User: My target is a bacterial UPF0033 domain-containing protein: MSEEIKVDKVMDLKGLPCPMPILKVTKGIKEVEIGQVIEVWSTDPGSINDFPSWARTRGHEILKIDPNGTVTKFYIKRLV

My starting nanobody is: DVQLQESGGGSVQAGGSLTLSCTASGLISYRHIMGWYRQAPGKERELIATIYNYGYTEYKDSVQGRFIITRDNTGDNTKSTVTLQMNRLKPEDTAVYYCNTENYITGEETWGQGTRVTVSS

Computed backbone of the complex, before any changes:
Amino acid sequence: MSEEIKVDKVMDLKGLPCPMPILKVTKGIKEVEIGQVIEVWSTDPGSINDFPSWARTRGHEILKIDPNGTVTKFYIKRLV
Amino acid sequence: DVQLQESGGGSVQAGGSLTLSCTASGLISYRHIMGWYRQAPGKERELIATIYNYGYTEYKDSVQGRFIITRDNTGDNTKSTVTLQMNRLKPEDTAVYYCNTENYITGEETWGQGTRVTVSS
């Protein structure tokens, strides 16, 4: 059976350049409860480095990074 | 630590122009957003112009078309200078102007001490 992550909120941030995906997720992560997961879609090349750094610094967890062509999906669990 | 120093404030007649500068010292990275705020007497401090790490800009409606924010890159990533060109000044622009930077990864902000602009009618 393939692993499946329960997603509580999807954020479509395709087309937004750095730093907009991080700024949007900083607000959006607070709209879910602690323990819940957001799925973030980004086309910004900087997101690959920014989201792990952001999650580590803000105290959240990256569950999965799923690249698919020009769109990368980040699965982020709110921990605080 | 990042420290910000504003300069260029002063008194000018309505219709005139002023150029404000903000020099950041300390560790500034591409992850820092820089902007200008102002606080008029008896009013809340308001964001009026923002410049992002690759040059995209945003302005408050009340200054759109009159103020121009620019960033002068040094190339070494440890210093940044941001300029606010203020044209066609009005008495309503009288305020203390503050430079601000925010690291969008950590959320840390740094503020300058402010530079006063007075516009006489």

How does it sit?

Reply: Structures and outcomes here are computed rather than measured, with each swap's effect inferred from a modelled interface. Numbering runs sequentially along each chain.

In the binder's CDR3, Y104 lies against target C18, P19, I22 and D50, hydrogen-bonding to D50. Binder I105 meets target I22, D50, S53 and W54, and T106 rests on target T57. All three make backbone hydrogen bonds with target R58. In CDR1, R31 forms a salt bridge with target D50, and I33 covers target P19 and L23. CDR2 sets Y52 against target P19, M20 and L23, and Y54 against target C18.

User: What do R31N, I33M and Y104W do?

Reply: They replace both partners of target D50 and the isoleucine on target P19 and L23. Predicted binding is far weaker, with no reliable pose. Losing the charge and hydroxyl that pair with the aspartate may contribute.

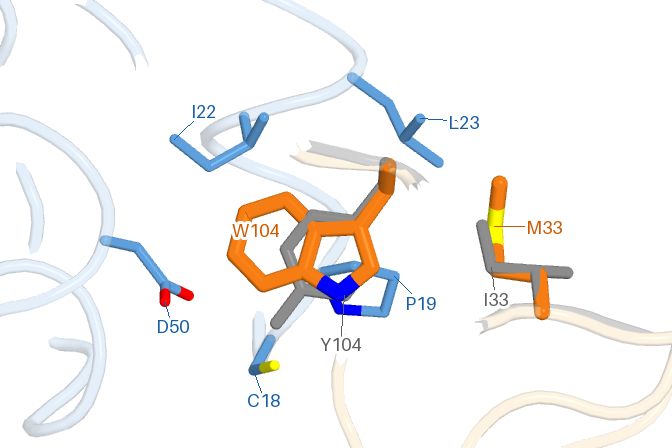
Y104W and I33M are laid onto the parent's pose, with old side chains gray, new ones orange, and target C18, P19, I22, L23 and D50 blue. The close-ups each come from a single predicted structure, whose polar contacts are dashed; the text goes by what most predictions agree on, which may be fewer bonds.

User: And I33Y, Y104H and T106F?

Reply: The old residues cover the target's P19 patch, D50 and T57. This mutant is predicted to bind far worse and cannot be placed confidently. Rings at binder positions 33 and 106 might crowd the interface.

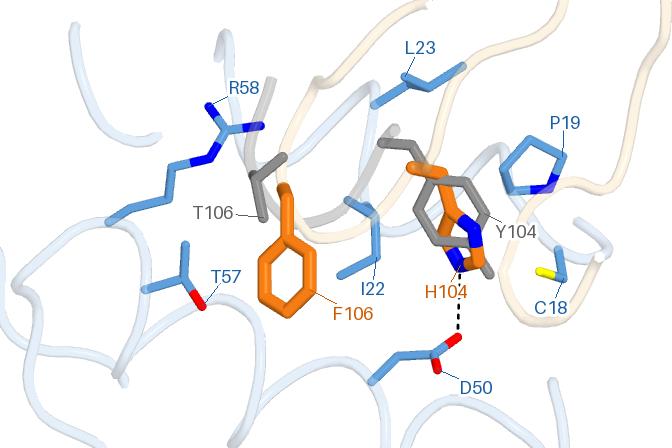
Y104H and T106F appear beside target P19, D50, T57 and R58.

User: What about Y54F, I105V and T106K?

Reply: In the parent, these positions touch target C18, the surface around W54, and T57, respectively. Predicted binding is much weaker. Two swaps look conservative, but without a dependable pose, none of the three can be singled out.

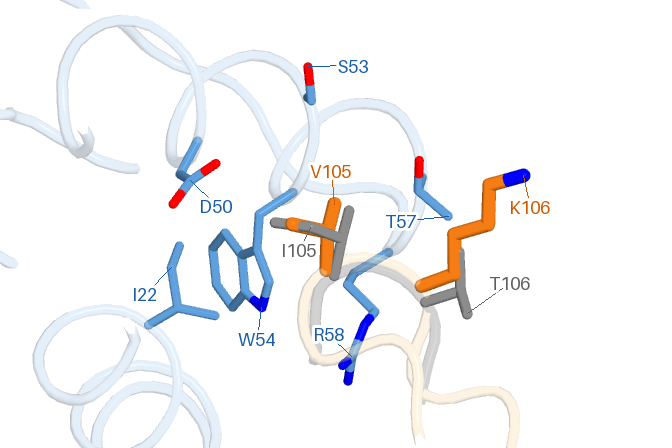
I105V and T106K are shown with target I22, W54 and T57.

User: How do Y52W, Y54H and I105T fare?

Reply: The tyrosines cover target C18 through M20 and L23, while the isoleucine meets target W54. The mutant is predicted to bind much worse, its placement uncertain. Threonine may be too small and polar beside that tryptophan.

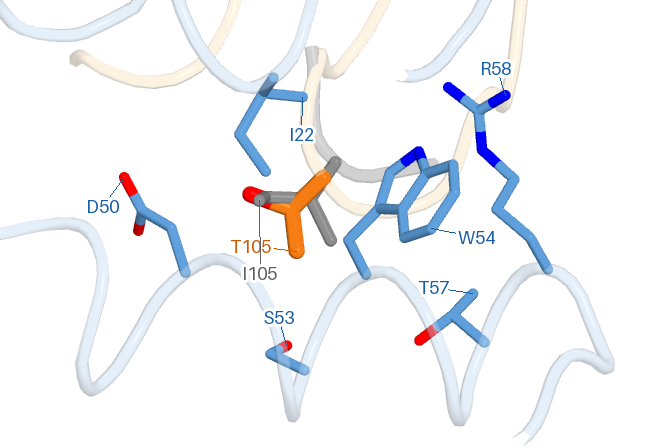
I105T is shown among target I22, D50, S53 and W54.

User: What happens with I33V, Y104D and G107E?

Reply: Binder I33 and Y104 share target P19, and G107 grazes target R58. Far weaker binding is predicted, and no clear pose emerges. The added acids could be repelled by target D50.

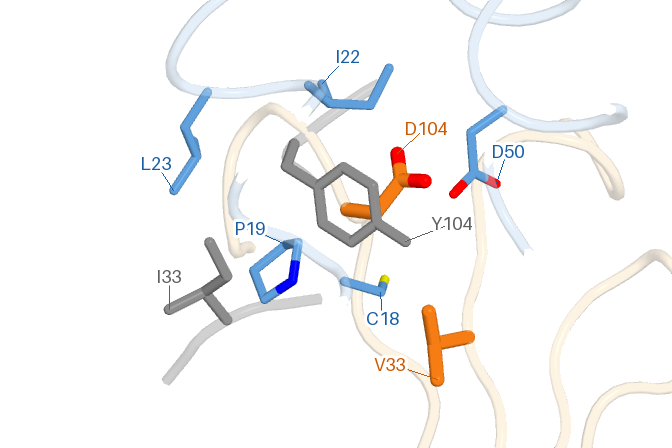
Y104D and I33V appear with target P19, L23 and D50.

User: And Y52F, Y54K and T106S?

Reply: The tyrosines lie on target C18, P19, M20 and L23, and the threonine on target T57. This mutant is predicted to bind better and becomes the parent.

Binder F52 keeps target P19 and M20, K54 only brushes target C18 and D44, and S106 retains the backbone bond with target R58 while leaving T57. Phenylalanine plausibly suits the nonpolar patch, but the reduced contacts do not explain the gain, and no swap is isolated.

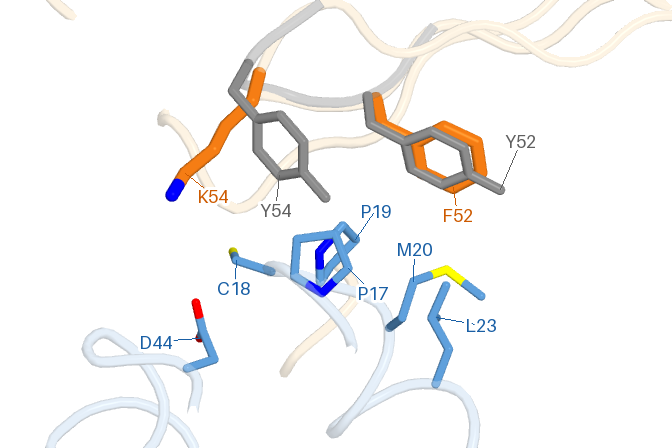
Y52F and Y54K are shown with target C18, P19, M20, L23 and D44.

User: What do S29F, Y30S and G55S do on that parent?

Reply: Binder Y30 skims target D50, and the other two make no lasting contact. Predicted binding is stronger, so these swaps also carry forward.

None of the new residues touches the target steadily. However, binder R31 gains hydrogen bonds to target S53 and the N49 backbone, and binder F52 reaches target C18. The benefit may be indirect, through how the loops settle.

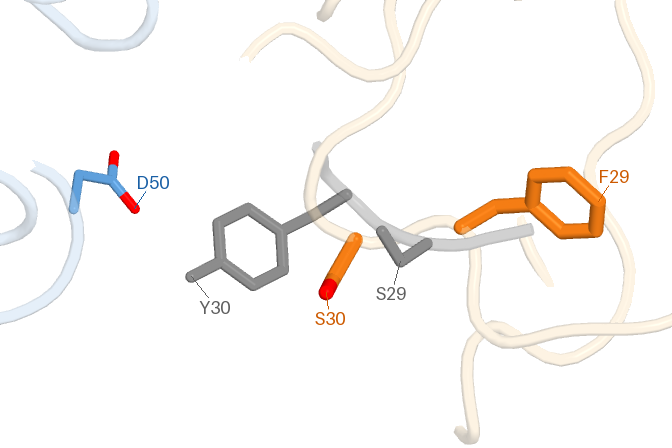
Y30S and S29F are drawn with target D50.

User: How about Y56S, Y104D and S106N?

Reply: In this parent, Y56 covers target P19, M20 and L23, Y104 bonds to target D50, and S106 to target R58. Binding is predicted to be far weaker, with no trustworthy pose. Removing two rings probably uncovers much of the nonpolar patch.

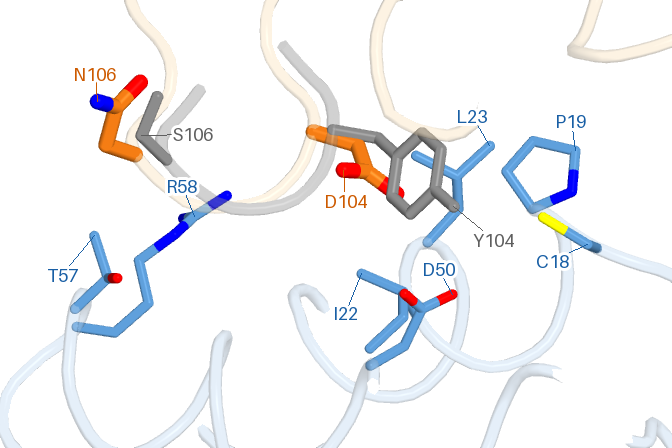
Y104D and S106N are overlaid on the parent's pose near target P19, D50 and R58.

User: And R31N, Y104H and S106E?

Reply: Binder R31 holds target N49, D50 and S53, while Y104 and S106 bond to target D50 and R58. The mutant is predicted to bind far worse and has no settled placement. Removing a positive charge and adding a negative one may be unfavorable near an aspartate.

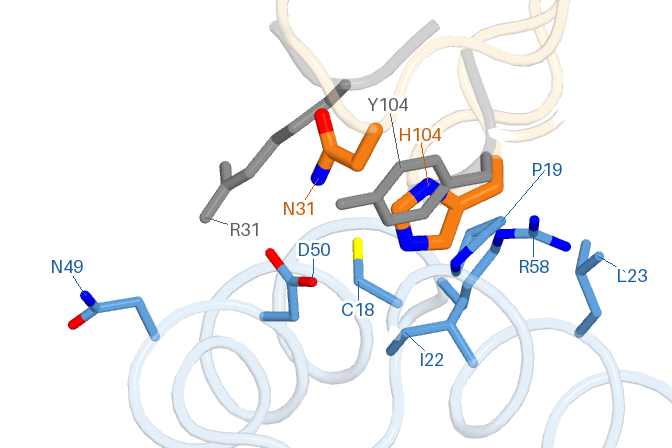
Y104H and R31N are laid onto the parent's pose beside target P19, N49 and D50.

User: What of R31Q, I33M and I105S?

Reply: These alter the salt bridge to target D50 and the packing on target P19, L23 and W54. Much weaker binding is predicted. The pose is uncertain, but glutamine cannot form a salt bridge, and serine offers little nonpolar surface.

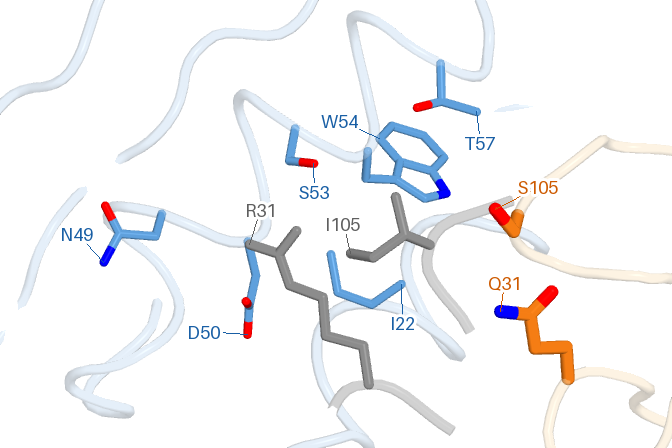
I105S and R31Q appear with target N49, D50, S53 and W54.

User: What about Y56F, I105N and G107S?

Reply: Binder Y56 rests on the target's M20 patch, I105 on target D50, S53 and W54, and G107 lightly on target R58. Predicted binding is far weaker, without a credible pose. Polar asparagine replacing a packed isoleucine is one plausible cause.

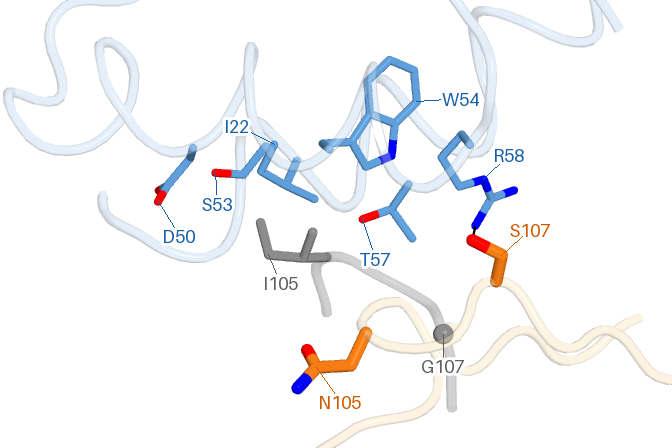
I105N and G107S are shown near target S53, W54 and R58.

User: How do F52Y, N53H and K54R fare?

Reply: Binder F52 sits on target C18 and P19, N53 grazes target C18, and K54 has no steady partner. This mutant is predicted to bind much worse.

Binder Y52 meets target P19 and L23, and H53 presses on target C18, but binder R31 loses its links to target N49, D50 and S53. Repacking CDR2 may therefore cost polar contacts in another loop.

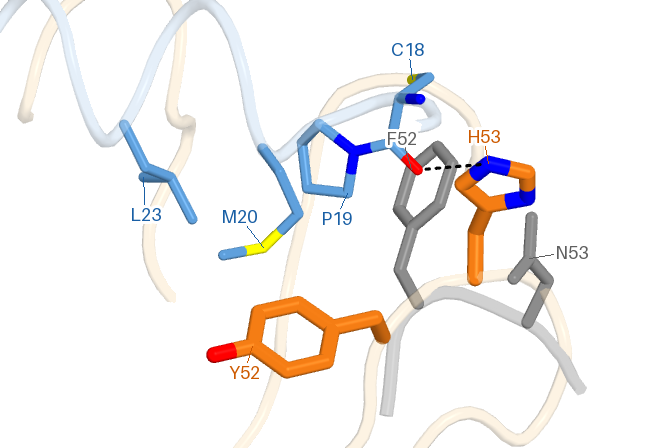
F52Y and N53H appear beside target C18, P19, M20 and L23.

User: And I33T, N53Y and G107M?

Reply: The isoleucine covers target P19 and L23, while the others just reach target C18 and R58. Far weaker binding is predicted, leaving the pose unresolved. Added bulk at the edges or polarity over the patch could be responsible.

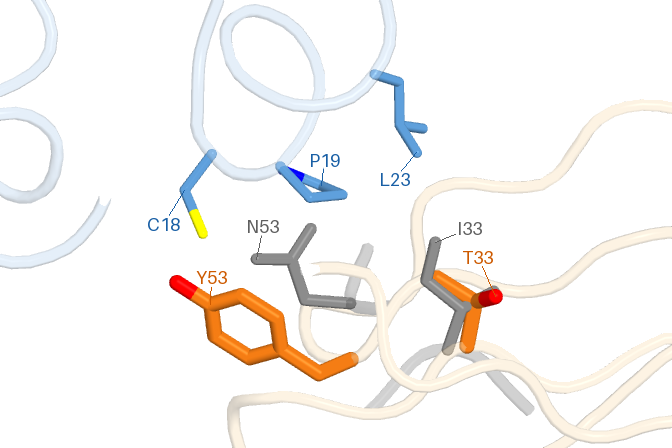
I33T and N53Y are drawn with target C18, P19 and L23.

User: What do R31M, I33Y and I105L do?

Reply: The old residues supply the polar network around target D50 and packing on target P19, L23 and W54. The mutant is predicted to bind far worse, with no convincing placement. Methionine cannot reproduce arginine's bonds, which may matter; leucine's own effect is unknown.

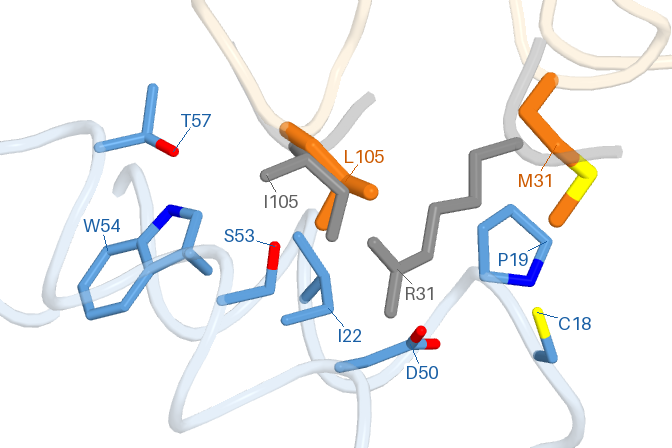
I105L and R31M are shown with target D50, S53 and W54.

User: How about I33M, Y104L and I105W?

Reply: The parent's residues span the target from P19 and L23 to D50 and W54. Predicted binding is much weaker.

Binder W105 reaches target I22, D50, W54 and T57 and hydrogen-bonds to S53. Yet M33 only skims the target, L104 lacks the bond to target D50, and binder R31 loses target N49 and D50. Broader packing at one position apparently does not repay those losses.

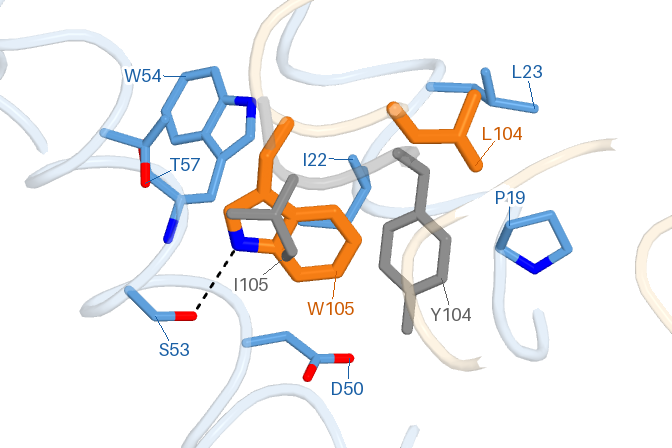
I105W and Y104L appear among target P19, D50, S53 and W54.

User: And I33V, Y104A and I105M?

Reply: The same residues change, those covering target P19, L23, D50 and W54. This mutant is predicted to bind worse.

The pose shifts: V33 meets target L23 and K27, A104 target T26, and M105 target W54. Backbone bonds link A104 with target W54 and R58, and binder T50 and F52 gain packing, but binder R31 loses its network. The new arrangement seems to compensate only partly.

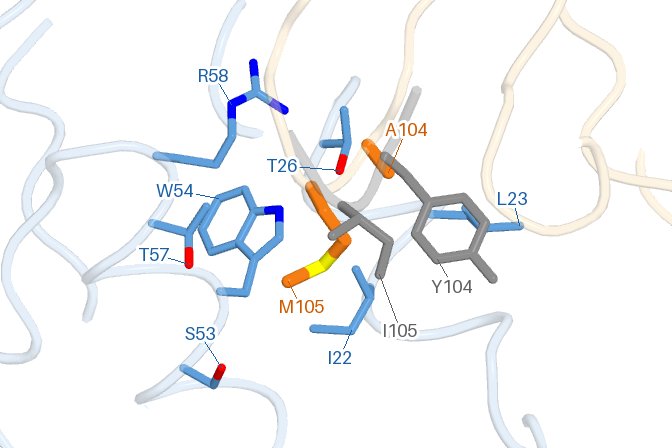
Y104A and I105M are shown near target T26, W54 and R58, with the parent laid onto the new pose.

User: What happens with S30G, Y56G and S106T?

Reply: Binder S30 has no steady contact, Y56 covers target P19, M20 and L23, and S106 bonds with target R58. Weaker binding is predicted.

Binder T106 and I105 regain target T57 and I22, respectively, but neither glycine holds the target, and binder R31 loses its bonds. The missing ring and looser loops may outweigh the added packing.

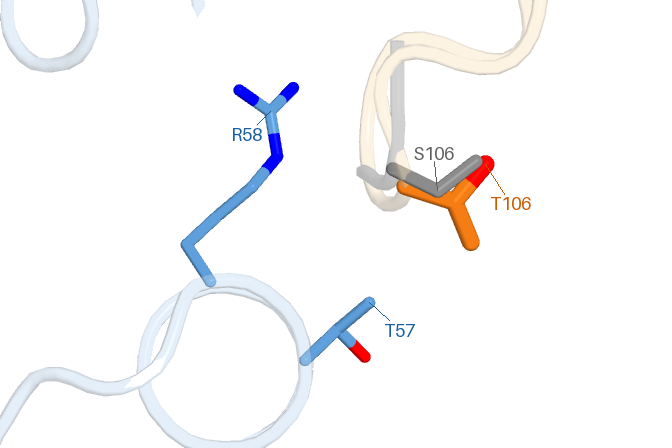
S106T is drawn beside target T57 and R58.

User: Which design comes out best?

Reply: The parent carrying S29F, Y30S, Y52F, Y54K, G55S and T106S is predicted to bind far better than the start, with moderate confidence in its interface: DVQLQESGGGSVQAGGSLTLSCTASGLIFSRHIMGWYRQAPGKERELIATIFNKSYTEYKDSVQGRFIITRDNTGDNTKSTVTLQMNRLKPEDTAVYYCNTENYISGEETWGQGTRVTVSS

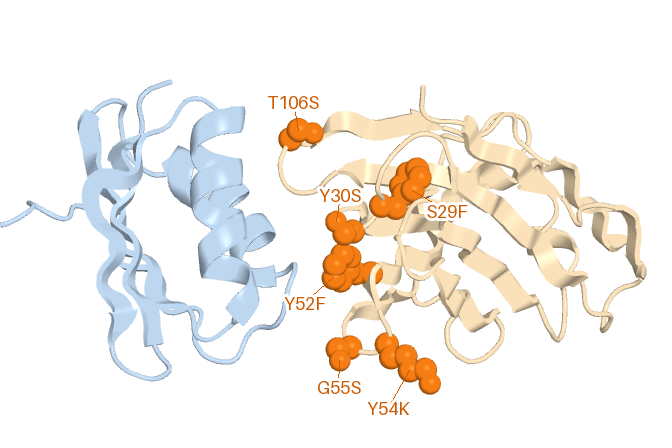
The final complex shows the target in pale blue and the binder in pale orange, with side chains changed from the start as orange spheres.

User: What does this target want from a binder?

Reply: The predictions favor nonpolar cover over target C18, P19, M20 and L23, supplied by binder I33 and aromatic F52 and Y56. They favor arginine at binder position 31 for target N49, D50 and S53, and tyrosine at 104, whose ring packs while its hydroxyl can reach target D50. Isoleucine at 105 fits against target W54, and a small serine at 106 suffices where CDR3 makes backbone bonds with target R58.

They disfavor combinations that add acids to CDR3, put polar residues at 105, replace I33 or Y104, or disturb R31, even indirectly. Because swaps come in groups, these preferences remain inferences; the predicted gains come from changing residues around an intact core.